User: Which surface does this minibinder cover on its target, a universal stress family protein from Bordetella?

Target: MLKILVPVDGSDAALRALQDAIDLAKDSRQGGELFLLNVQVPIVSGHAKRFLSQDQIDSYYKAESDEAFERALPLAQASGLTVHSDMRNGQYGDTIVGYAKEKGCTRIVMGTRGLGSVGGLLLGSVAQKVISLSPLPVTLVK

Starting binder: SNSSYLTLSFELDGEHKTITIKDEEGDIEEAKEILIKVLEQLLEHDDDLTEESKETLRKFIKMLQ

Backbone model:
């Protein structure tokens, strides 16, 4: 049974990664499940915190996560596979690996862009962190 | 369509690693460049690598070029 972790952030790259994960799970004789994860990096600026309660901060993260799932969740649900979705606050690489362990994921499929940065150095550093910390196979989809 | 993918499997310090780069446009040279960048990041930023593991990474980078 494949349990495929797909980080999502609302980007086209994340959607391409999700489609690849869907194809992989459907091609598997044992089938597969999808685990969609949105990672929200904690607010580091005190400006927003001055005006918001914890409940408002939590609602803000949820609204941002809902936006990130807007295209991904319908695509995954239309596949007919079992779909799990969650949001976590934390650093991208550590959170992805920790969630994979928590859920018993068997591999990670993620976009080459969009996880905290566009077109740059952060692509390599998030992927490097995931690969360094996890024994799971990693597919990077461009 | 002509998607391309490139998979590298190897051991670093006794732990098995598998990395696949998939390019929807089918550009194998671009997939090689992405994989090289990932391996270079491992070499540069993974402080716990043994010299044997570093040499393994250097060999794969050279092979991909």

Model: It covers the target's strand from V138 to K142 and the neighboring helix bearing Q128, I131 and S132. The binder's second strand pairs with that strand through backbone hydrogen bonds, while its first helix rests against the target's helix. All structures and outcomes here come from computed predictions of the interface, not from measurement.

User: The first trial is Q41->Y, in the binder's first helix. What happens?

Model: It ranks about level with the start and is not kept. Glutamine lies against the target's G124 and Q128, tyrosine against Q128 alone. The binder also loses E15's contact with target P135 and D46's hydrogen bond to target S132.

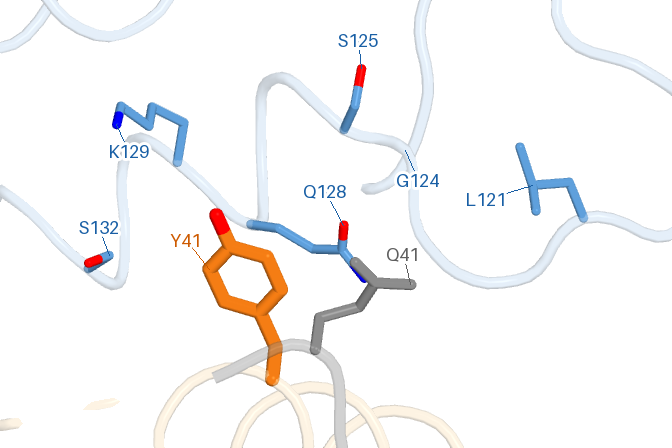
Q41->Y near target G124, Q128 and S132, with the old side chain gray, the new one orange and target residues blue. Throughout, dashed lines are the polar contacts of just the one model drawn; some don't hold up in repeat predictions, and the text doesn't count them.

User: What about I19->W, in the pairing strand?

Model: That ranks far lower. Isoleucine meets the target's I131, and with tryptophan the binder has no reliable placement. The large ring probably does not fit this hydrophobic spot.

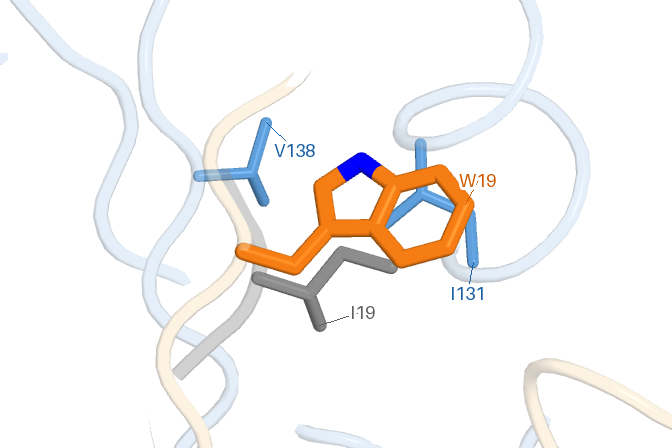
I19->W beside target I131 and V138.

User: And I21->L with K22->R, along the same strand?

Model: The pair ranks lower. Leucine still touches target L140. Arginine keeps the salt bridge to target D20 and the backbone bonds but loses target V141, while binder D23 gains a salt bridge to target K142. Poorer packing could be the cause, though neither mutation can be singled out.

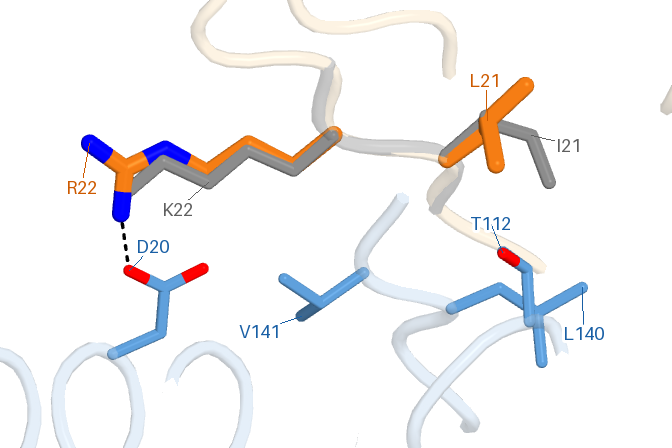
I21->L and K22->R near target D20, L140 and V141.

User: How do T20->V, K22->W and D46->T fare together?

Model: They rank far lower, with no dependable model of the complex. The original binder residues contact the target's T139, D20 and S132, respectively. Tryptophan may crowd the paired strands, but the other mutations could also contribute.

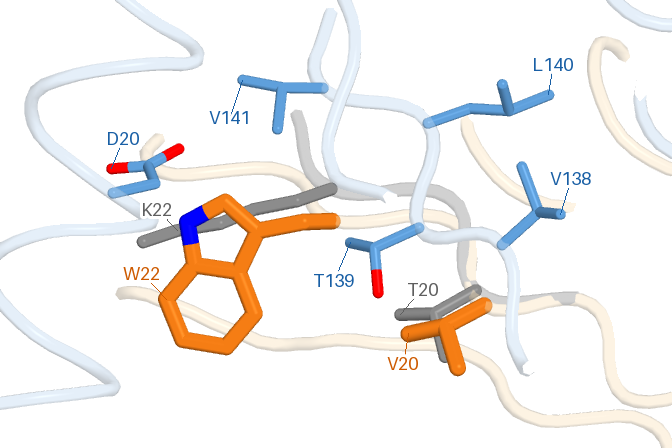
T20->V and K22->W by target D20 and the strand from V138 to V141.

User: What comes of E30->Y with D46->E?

Model: This variant ranks lower, and its placement is uncertain. Tyrosine cannot form binder E30's salt bridge to target K142, and glutamate lengthens the side chain that bonds to target S132. Which change matters is unresolved.

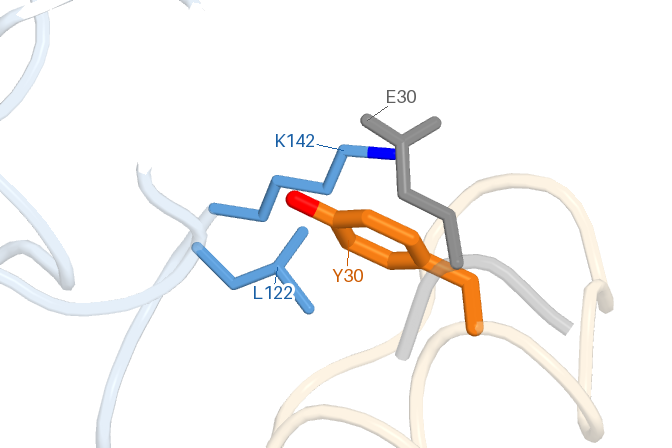
E30->Y near target L122 and K142.

User: Next are T18->V in the pairing strand and V38->A in the first helix.

Model: Together they rank higher and become the running best. Valine keeps threonine's backbone bond to target V138 and its contact with target P137, whose nonpolar ring may prefer a methyl to a hydroxyl. Binder position 38 goes from grazing the target's I131 and L140 to grazing L123 and I131. Binder K37 now reaches target L123, although the E15 and D46 contacts drop away. Either mutation could supply the gain.

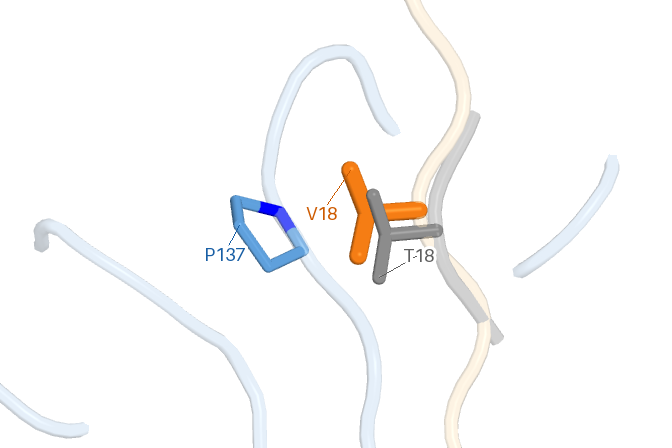
T18->V against target P137.

User: On that design, what do I19->Q and L42->V do?

Model: The result ranks far lower and has no trustworthy pose. Both original residues touch target I131, and binder L42 also meets target S132. A polar amide and a shorter side chain plausibly weaken this hydrophobic cluster.

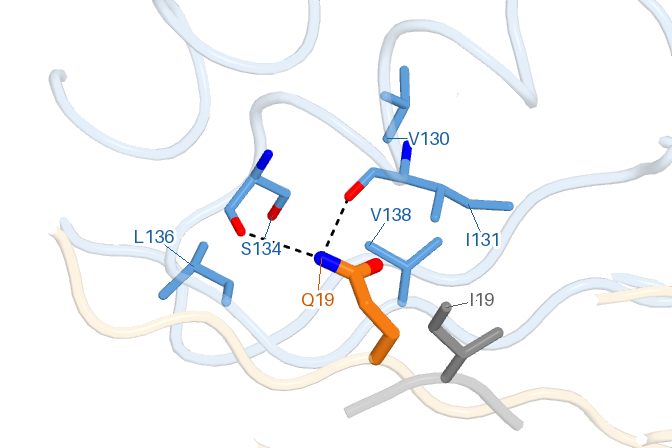
I19->Q near target I131, L136 and V138.

User: And E30->Q alone?

Model: The ranking holds steady, so the running best stays. Glutamine still lies against target K142 without the salt bridge, suggesting that the charge is dispensable here.

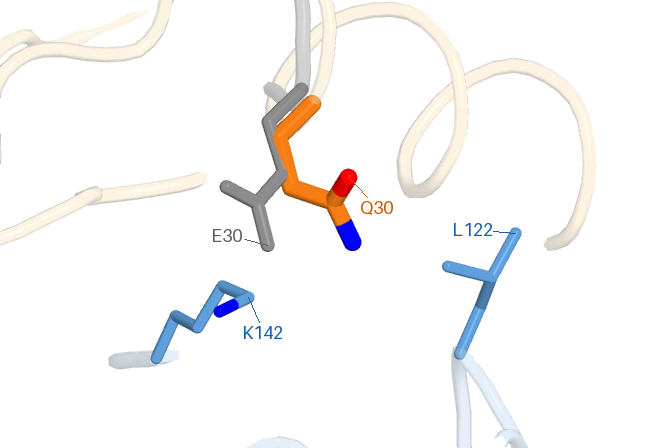
E30->Q beside target L122 and K142.

User: What about K17->A, I19->K and E30->R?

Model: That combination ranks far lower, leaving the pose unresolved. Alanine cannot make binder K17's hydrogen bonds to the target backbone at I131, S132 and S134. Lysine brings charge to the spot facing target I131, and arginine may repel target K142. Any of these could hurt.

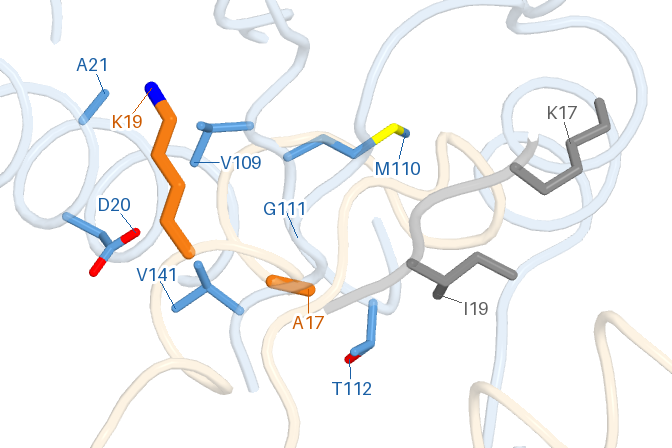
K17->A and I19->K laid onto the earlier design's pose, with target D20, V109 to T112 and V141.

User: How does T20->P go with E24->W?

Model: It ranks far lower, without a credible pose. Binder T20 makes backbone bonds to the target's V138 and L140, and proline lacks the amide hydrogen needed for full pairing. That is a likely cause, although tryptophan also adds bulk to the loop where binder E24 brushes target V141 and K142.

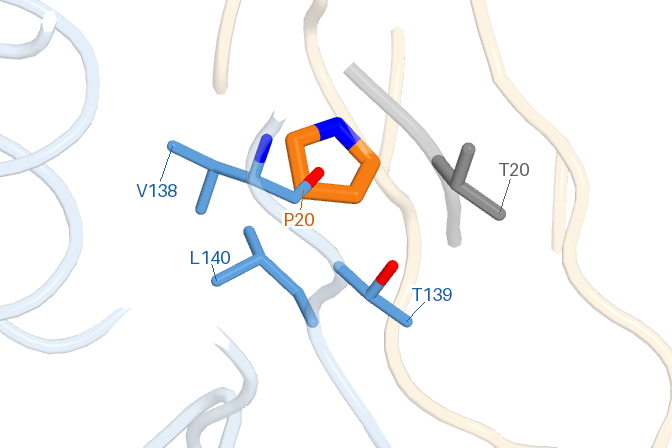
T20->P laid onto the earlier design's pose, opposite target V138, T139 and L140.

User: What happens with Q41->T and L42->F?

Model: There is no real change in rank, and neither is kept. Threonine takes over the contact with target Q128. Phenylalanine keeps leucine's contact with target I131 but loses S132. The helix seems to tolerate some variation in shape here.

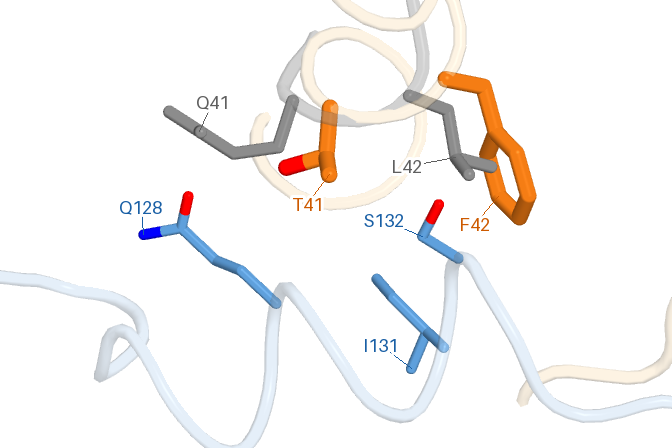
Q41->T and L42->F by target Q128, I131 and S132.

User: And Q41->Y combined with D46->Q?

Model: This ranks higher and is the new running best. Tyrosine extends the contact from target Q128 to S132. In the binder's loop, glutamine hydrogen-bonds to S132, which aspartate only skims, and elsewhere binder E24 meets target R16. Tyrosine alone makes no difference on the starting design, so glutamine's longer reach may matter, but it is never tested by itself.

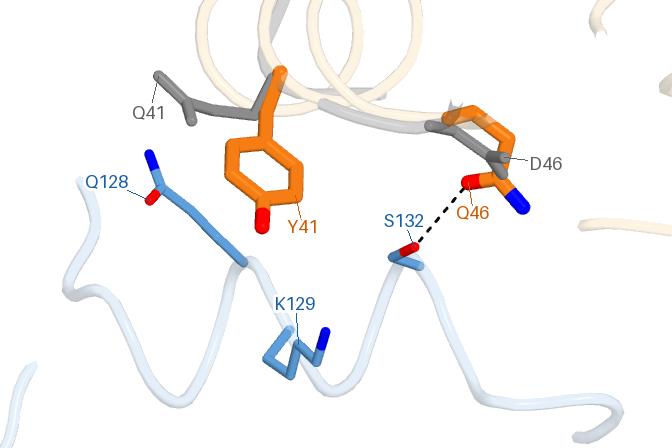
Q41->Y and D46->Q near target Q128, K129 and S132.

User: What does K22->I do?

Model: It ranks higher and is carried forward. Isoleucine gives up the salt bridge to target D20, yet still touches D20 and V141, adds T139 and keeps the backbone bonds. Its branched, nonpolar side chain suits a strand, and that fit probably outweighs the lost charge. Elsewhere, binder E30 and E33 reach target L122 as binder K37 leaves it. Binder Y5 loses a hydrogen bond to target D20, and binder E24 now sits near that like charge.

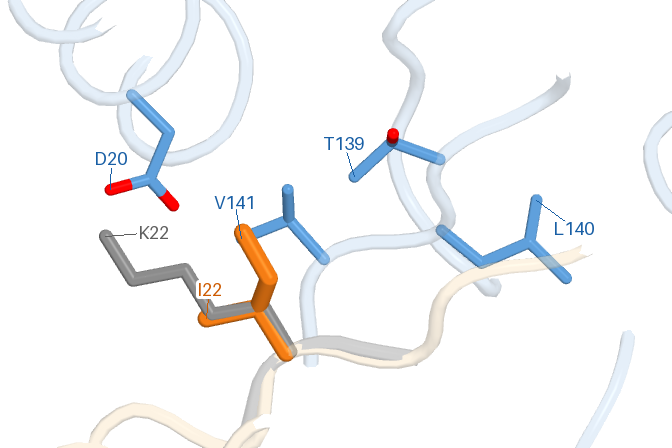
K22->I among target D20, T139, L140 and V141.

User: What about S4->A and F10->M in the binder's first strand, with F60->N in its second helix?

Model: The trio ranks higher, giving a new running best. None of these positions touches the target consistently, before or after, so contacts do not explain the gain. An effect on the binder's own fold is possible.

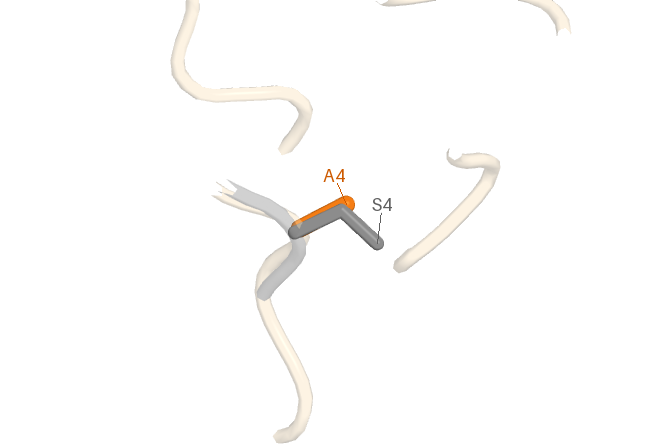
S4->A, with no target residue close enough to be drawn.

User: How do I21->V, E24->L and E33->A turn out?

Model: They rank far lower, and no convincing pose emerges. In the running best, binder I21 touches target L140, E33 touches target L122, and E24 lies against target V141 while forming a salt bridge with target R16. The mutations remove that bridge and shorten the other side chains.

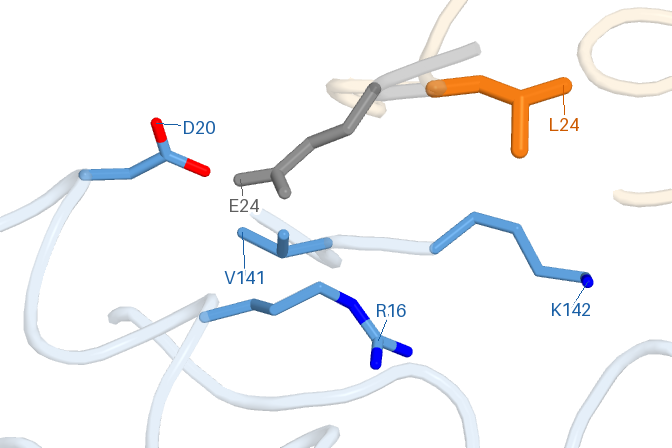
E24->L laid onto the earlier design's pose, near target R16, D20, V141 and K142.

User: And just E24->L with E33->A?

Model: Again the variant ranks far lower with no reliable pose, so the drop does not require I21->V. Losing the bridge to target R16, the contact with target L122, or both may be responsible.

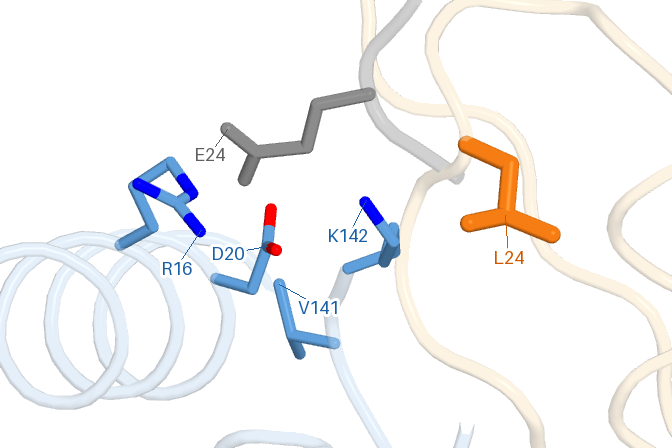
E24->L laid onto the earlier design's pose, with target R16, D20, V141 and K142.

User: What of H16->K with I21->V?

Model: The rank stays about where it is, and the running best is unchanged. Lysine, like histidine, only brushes target P135, and valine preserves the contact with target L140. A slightly smaller branched residue appears acceptable at binder position 21.

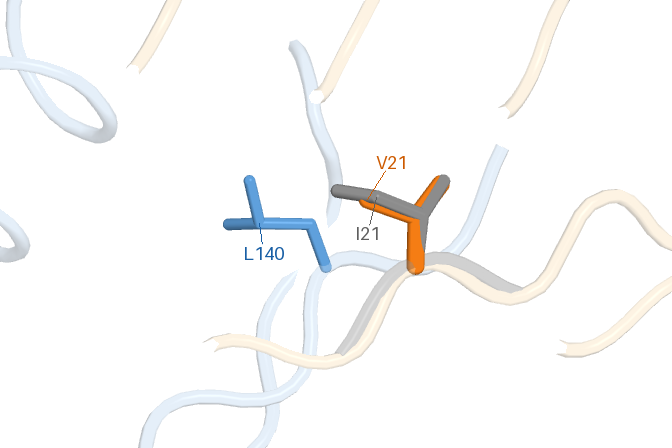
I21->V against target L140.

User: And T20->R with Y41->N?

Model: These rank lower. Arginine keeps the backbone bonds and the contact with target T139, while asparagine stays against target Q128 and adds a hydrogen bond to it. However, binder E30 and E33 both lose target L122. That loss may explain the decline, but it cannot be assigned to either mutation.

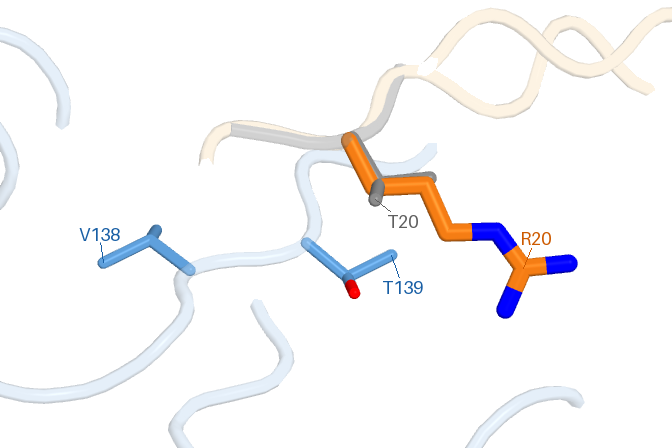
T20->R beside target V138 and T139.

User: Which design comes out best overall?

Model: The one carrying S4->A, F10->M, T18->V, K22->I, V38->A, Q41->Y, D46->Q and F60->N. It ranks far higher than the start, and its interface is predicted with confidence.

Final binder: SNSAYLTLSMELDGEHKVITIIDEEGDIEEAKEILIKALEYLLEHQDDLTEESKETLRKNIKMLQ

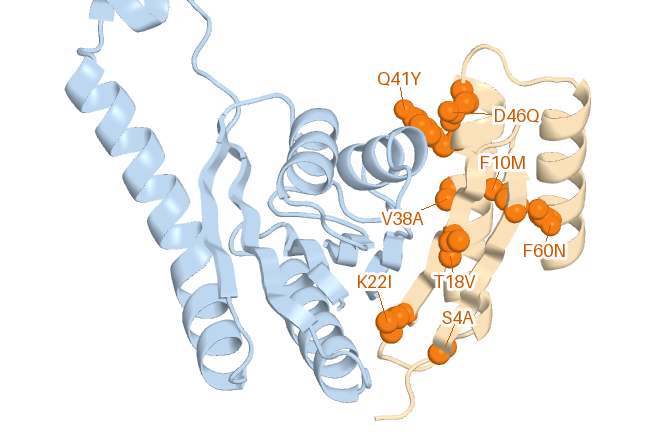
The final complex, with the target pale blue, the binder pale orange and side chains that differ from the start as orange spheres.

User: So what does this target want from a binder?

Model: The predictions favor a strand whose positions 18, 20 and 22 pair with the target backbone at V138, L140 and K142. Branched side chains suit that strand: binder V18 on target P137, I19 on I131, T20 on T139, isoleucine or valine at 21 on L140, and I22 on T139 and V141. Of the gains, only isoleucine at 22 is traced to a single mutation.

Around the strand, the best design has binder K17 bonding to the target backbone near S132, L42 covering target I131, Y41 on target Q128 and Q46 bonding to target S132. Binder I34 and K37 lie against target L122 and L123, respectively. Binder E24, by target R16, and E33, by target L122, are worth retaining as a pair, whereas the charge on binder E30 appears optional.

The predictions argue against tryptophan at binder position 19. Less firmly, because these come with other mutations, they disfavor polar or charged residues at 19, proline at 20 and a bulky ring at 22.